# Designing a minibinder for phosphocarrier protein HPr

The target is phosphocarrier protein HPr from Planctomycetota.

Target sequence: MDKSATRRVVVSRPTGLHARPCVAVATMARRFRSKIKVRCHRQTVDASDVLQLLTLGAGQGTELVLLADGPDAEEALDALEQLFANDFVLPETFGKSAGGE

Starting binder sequence: NLEEEERRRMINRMIELVERYLPPREARRIKRVLRKMEEEEPDEEFFEMLRIIEEAIKERIRRRLR

Computed backbone of the complex, before any changes:
């Protein structure tokens, strides 16, 4: 059955939730089967939609609520919470540290 | 500077799309974001991010026109 989860995160970047963080959040959110939303005050947007994320306009220090509903809800929010904590660096699966260069 | 001109042209093109095809409230929100991006220092990923945003705008327009 589907699960639901919530997490609170804080935008720590001085520039706020601008284009780079929003792209990273959307990229991470699309990896999961759960529907993931981000709430800022009265506004709730789809975490997989870059345009909706950009329109939040969340500044430094803003608290956001991550909401997930689906079979992998907890895993999704764990990944997103870490993304916020790690300055929006996407996980290793895309960055090859050994590069072969 | 050529990169500043290209950034400006891409952003202006996107602004034109949202003004023409999206509801006024949504268009205003997206334009605000694009104008703030225009003030940012471009880096290696900046233009790729603009392309991603432009594709998202086009997709939103397609959904609205149906």
């Amino acid at each position: 059955m589907d699960k639901s989860a919530t997490r609170r995160v804080v935008v720590s970047r001085p520039t706020g939730l601008h284009a780079r963080p929003c792209v990273a959040v959307a990229t991470m959110a699309r990896r999961f089967r759960s529907k993931i939303k981000v709430r800022c005050h009265r506004q709730t947007v789809d975490a997989s939609d870059v345009l909706q994320l950009l329109t939040l306009g969340a500044g430094q220090g803003t608290e956001l609520v991550l909401l997930a509903d689906g079979p992998d809800a907890e895993e999704a929010l764990d990944a997103l919470e870490q993304l916020f904590a790690n300055d929006f660096v996407l996980p290793e699966t895309f960055g090859k540290s050994a590069g072969g260069e | 500077n050529l990169e500043e001109e290209e950034r400006r042209r891409m952003i202006n093109r996107m602004i034109e799309l949202v003004e023409r095809y999206l509801p006024p409230r949504e268009a205003r929100r997206i334009k605000r974001v694009l104008r703030k991006m225009e003030e940012e220092e471009p880096d290696e990923e900046f233009f790729e991010m603009l392309r991603i945003i432009e594709e998202a705008i086009k997709e939103r327009i397609r959904r609205r026109l149906r």

Every structure and outcome here is computed, and none is measured.

## A to L at position 56

The binder's A56, in helix 3, rests against target L51. Where L replaces it, predicted affinity slips. The candidate has no reliable bound arrangement, so crowding by the larger side chain is only a guess. The starting binder remains the working design.

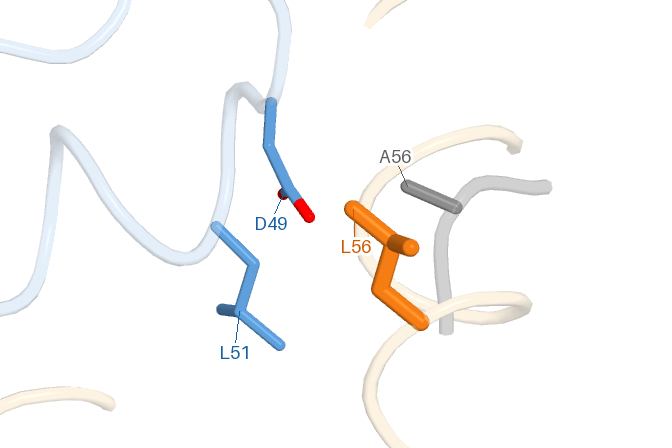
A to L at position 56 near target D49 and L51, with the old side chain gray, the new one orange and target residues blue. In every panel, a dashed line is a polar contact in that particular model; the discussion ignores those that don't recur across predictions.

## L to M at position 22

The binder's L22 sits in a loop, without lasting target contact. M may leave the binder equally potent. It makes no lasting contact either, which probably explains the tie, and L22 stays.

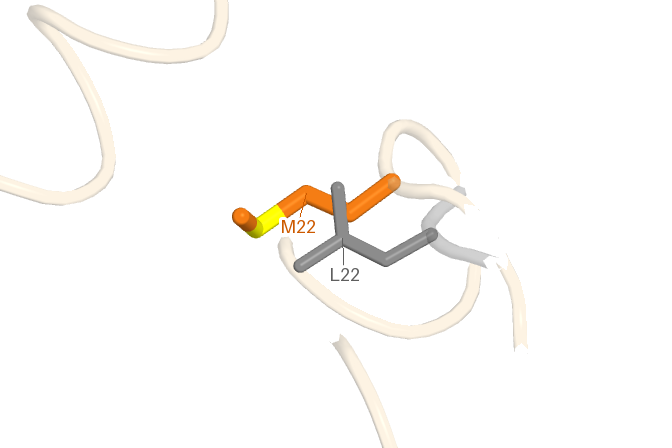
L to M at position 22, with no target residue close enough to draw.

## I to M at position 30

In binder helix 2, I30 only grazes target L51 and T55. The prediction for M: essentially no change in binding. Methionine settles against L51, and binder I53 gains contact with target V23, but added contact brings no evident benefit. I30 stays.

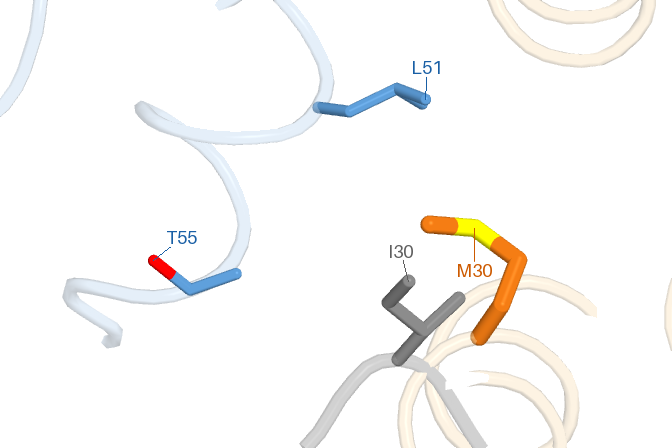
I to M at position 30, with target L51 and T55.

## A to G at position 56

This candidate removes the methyl group with which binder A56 meets target L51. By the model's reckoning, it binds about as well as the working design. Glycine just brushes target V50 and L51, while binder E59 gains a salt bridge to target R30. The methyl seems dispensable, or its loss is offset. A56 stays.

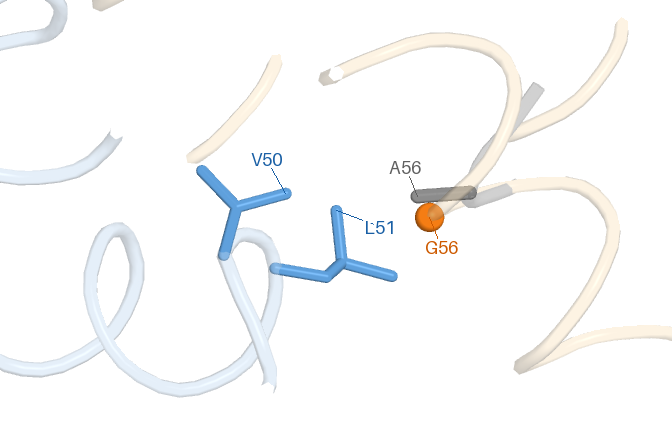
A to G at position 56, with target V50 and L51.

## V to L at position 33, E to S at position 45, I to R at position 53

Binder V33 (helix 2) and I53 (helix 3) both lie against target L54, while E45 (helix 3) forms a salt bridge with target R20. Where all three are replaced, predicted affinity falls sharply. No dependable pose emerges. Putting a charge on a hydrophobic patch, losing a salt bridge and adding bulk could each hurt, but their effects cannot be separated. None is kept.

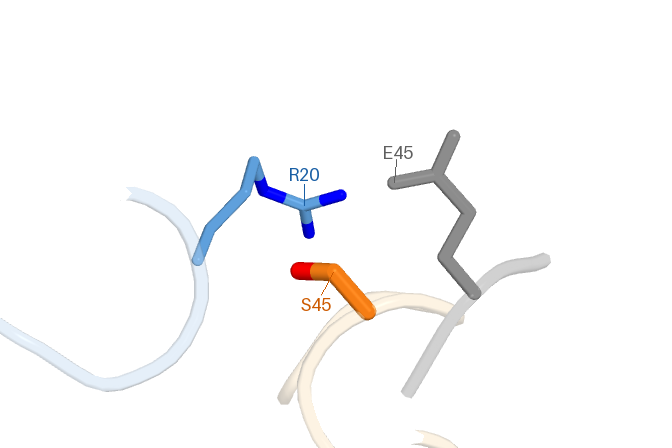
E to S at position 45 near target R20, with the candidate laid onto the earlier design's pose.

## E to L at position 40, A to L at position 56, R to H at position 60

The binder's loop residue E40 skims target H18. In helix 3, A56 and R60 touch target L51, and R60 also pairs with target D49. These replacements may render the binder far less potent, and the model cannot place it with confidence. L56 is unfavorable alone, so the larger drop suggests further cost from one or both of the others. All are discarded.

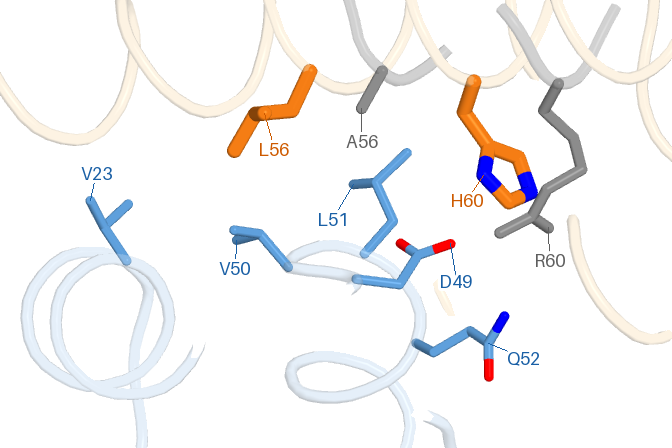
A to L at position 56 and R to H at position 60, with target V23, D49, V50, L51 and Q52.

## R to H at position 29

R29, in binder helix 2, leans on target T55. With H, the expected result is little change in binding. Histidine touches target L54 and T55 and hydrogen-bonds to the L54 backbone, while binder I53 reaches target V23. The new bond may merely replace one to water. R29 stays.

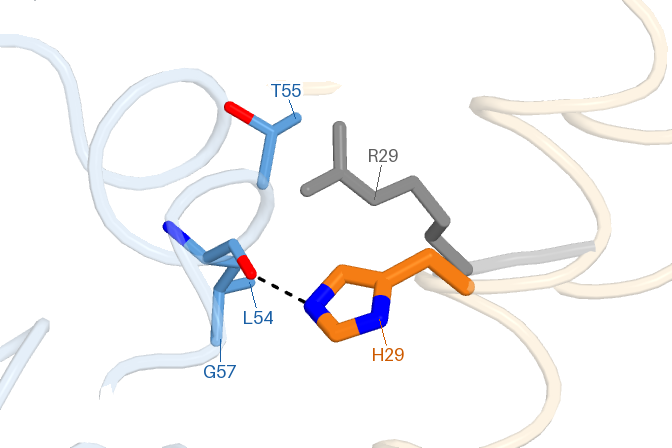
R to H at position 29 near target L54, T55 and G57, with the old binder laid onto the new pose.

## D to Y at position 43

The binder's loop residue D43 forms a salt bridge with target R20. The model rates the Y candidate about level with the working design. Tyrosine lies against R20, and binder E45 also loses its salt bridge there. Contact with the ring may compensate for the lost charge pairing. D43 stays.

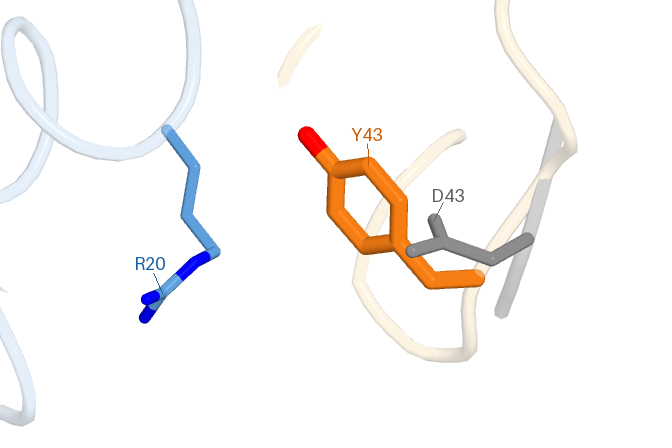
D to Y at position 43, with target R20.

## R to I at position 60

Binder R60 pairs with target D49 and touches target L51. With I in its place, predicted affinity declines, and the pose becomes uncertain. A short, uncharged side chain cannot form that salt bridge, a plausible but unconfirmed cause. R60 stays.

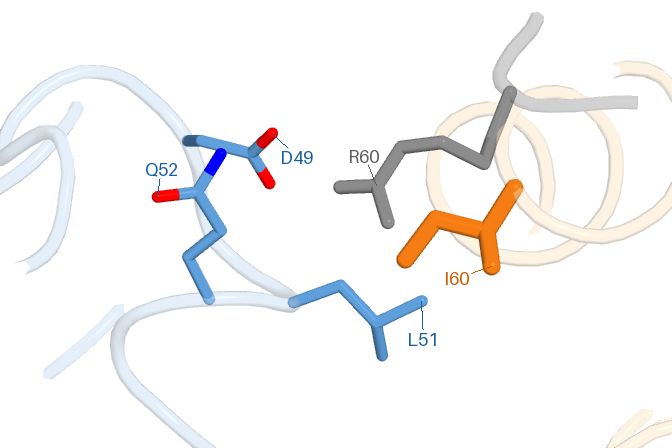
R to I at position 60, with target D49, L51 and Q52.

## M to A at position 49

M49, in binder helix 3, lies across target R20 and V23. A may render the binder more potent. Alanine meets target A19, as binder I53 now does. Binder E40 and E45 come to rest against target H18 and R20 respectively, although D43 loses its salt bridge. The smaller side chain probably lets the helix seat more snugly. This candidate becomes the working design.

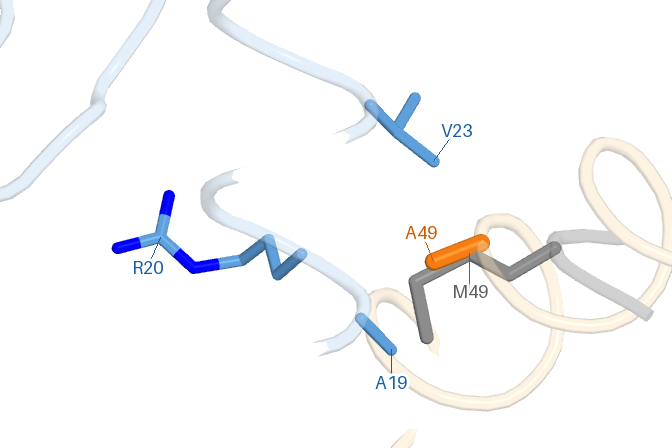
M to A at position 49, with target A19, R20 and V23.

## I to L at position 30

In the new working design, binder I30 only brushes target T55. The prediction for L: a much better binder. Leucine makes firmer contact with T55. Its branching may fit better, and it favors helices more than isoleucine does, though this modest contact change hardly explains so large a gain. L30 joins A49 in the working design.

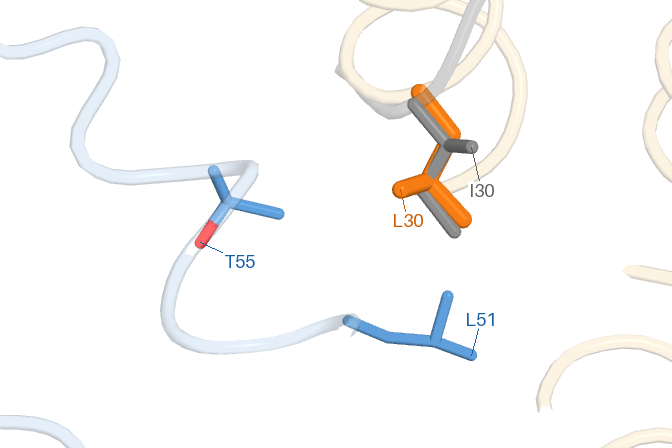
I to L at position 30, with target L51 and T55.

## A to L at position 49

Binder A49 now nestles against target A19 and V23. By the model's reckoning, the L candidate is a weaker binder. Leucine touches target R20 and V23, much as methionine did. Binder L30 gains target L51, but F46 and I53 lose target A19, and M37 loses target L54. Bulk here seems to prop the surfaces apart, so A49 stays.

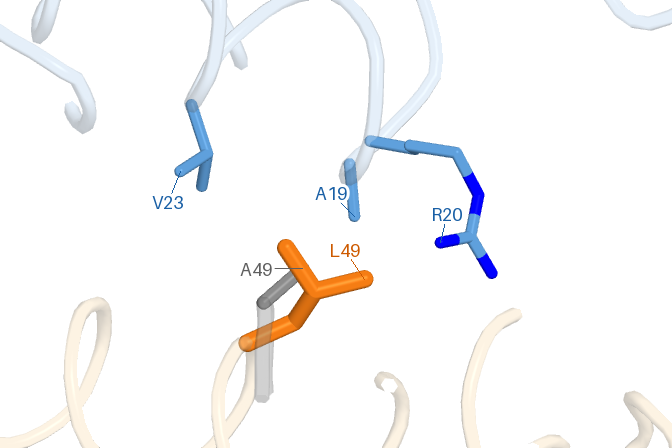
A to L at position 49, with target A19, R20 and V23.

## F to Y at position 46

F46, in binder helix 3, sits against target A19. Where Y replaces it, computed affinity drops steeply. Tyrosine holds no stable target contact, and binder E45 no longer lies against target R20. The added hydroxyl may be hard to accommodate in a snug, nonpolar spot. F46 stays.

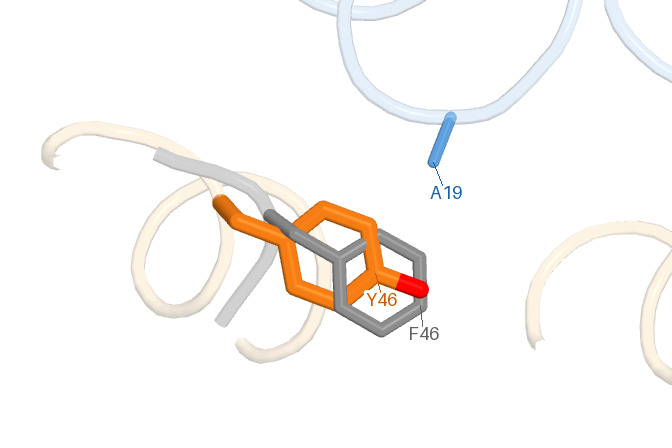
F to Y at position 46, with target A19.

## V to F at position 33

Binder V33 touches target L54. F may make the binder far less potent, even though its ring reaches target L54, T55 and G57. The broader contact probably reflects bulk that interferes with the seating of helix 2. V33 stays.

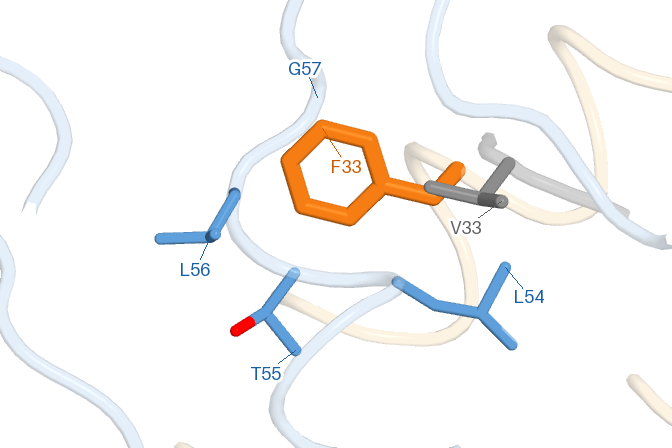
V to F at position 33, with target L54, T55, L56 and G57.

## R to K at position 7, V to A at position 33, E to D at position 40

Binder R7, in helix 1, has no lasting target contact. V33 meets target L54, and E40 now both rests on and hydrogen-bonds to target H18. The prediction for the three replacements together: a better binder. K7 remains out of contact, A33 still meets L54, D40 keeps the hydrogen bond, and binder L30 gains target L51. Shorter side chains may allow a closer fit, but no single replacement can be credited. All three enter the working design.

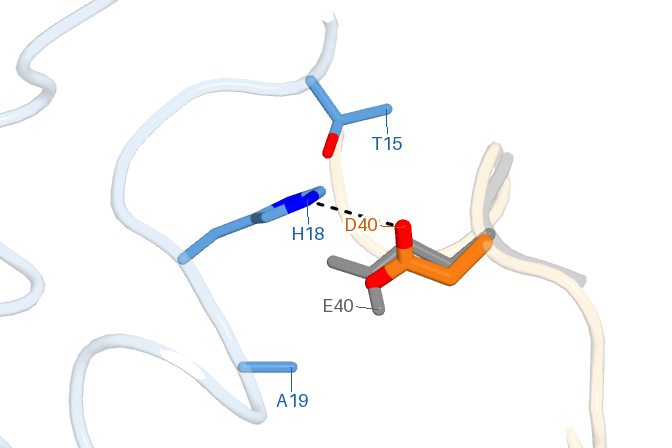
E to D at position 40, with target T15, H18 and A19.

## F to T at position 46

Binder F46 still covers target A19. The model judges the T candidate a weaker binder than the working design. Threonine only grazes target R20 and gives up A19. Together with the tyrosine result, this suggests a need for a sizable, fully nonpolar side chain. F46 stays.

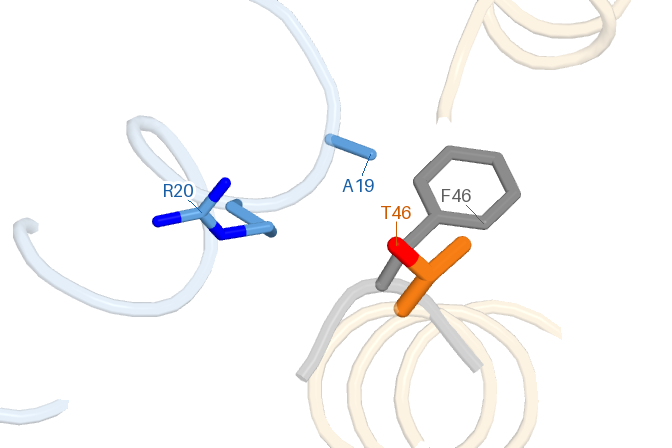
F to T at position 46, with target A19 and R20.

## The final design

The best design carries K7, L30, A33, D40 and A49. It is predicted to bind far better than the starting binder, with a confidently modelled interface.

Final binder sequence: NLEEEEKRRMINRMIELVERYLPPREARRLKRALRKMEEDEPDEEFFEALRIIEEAIKERIRRRLR

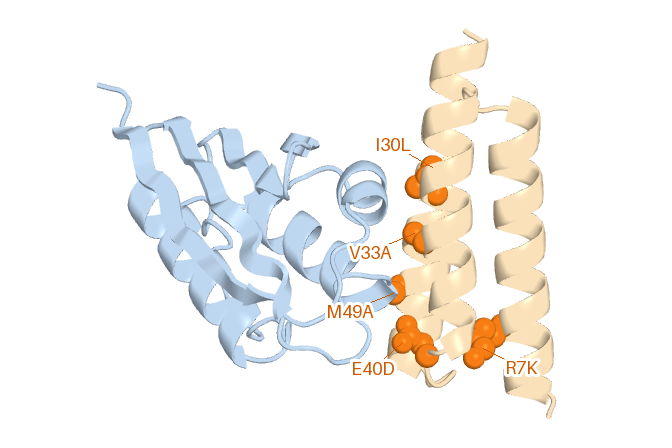
The whole final complex, with the target pale blue, the binder pale orange and side chains that differ from the start as orange spheres.

## What this target wants from a binder

The predictions favor a close, largely hydrophobic fit of binder helices 2 and 3 against two helical patches on the target. At target A19, R20 and V23, they favor a small residue at binder position 49 and phenylalanine at 46, supported by nonpolar M37, I52 and I53. At target L51, L54 and T55, they favor leucine at binder position 30 and small side chains at 33 and 56, with R29, M37, I53 and I57 completing the contact.

Polar contacts complement this core: binder D40 hydrogen-bonds to target H18, and E45 pairs with target R20. Arginine is preferred over isoleucine at binder position 60, although in the final model it touches target L51 without the earlier salt bridge.

The predictions argue against bulk at binder positions 33, 49 and 56, and against tyrosine or threonine at 46. Extra contacts alone do not ensure better predicted binding; a side chain that lets its neighbors seat well seems to matter more.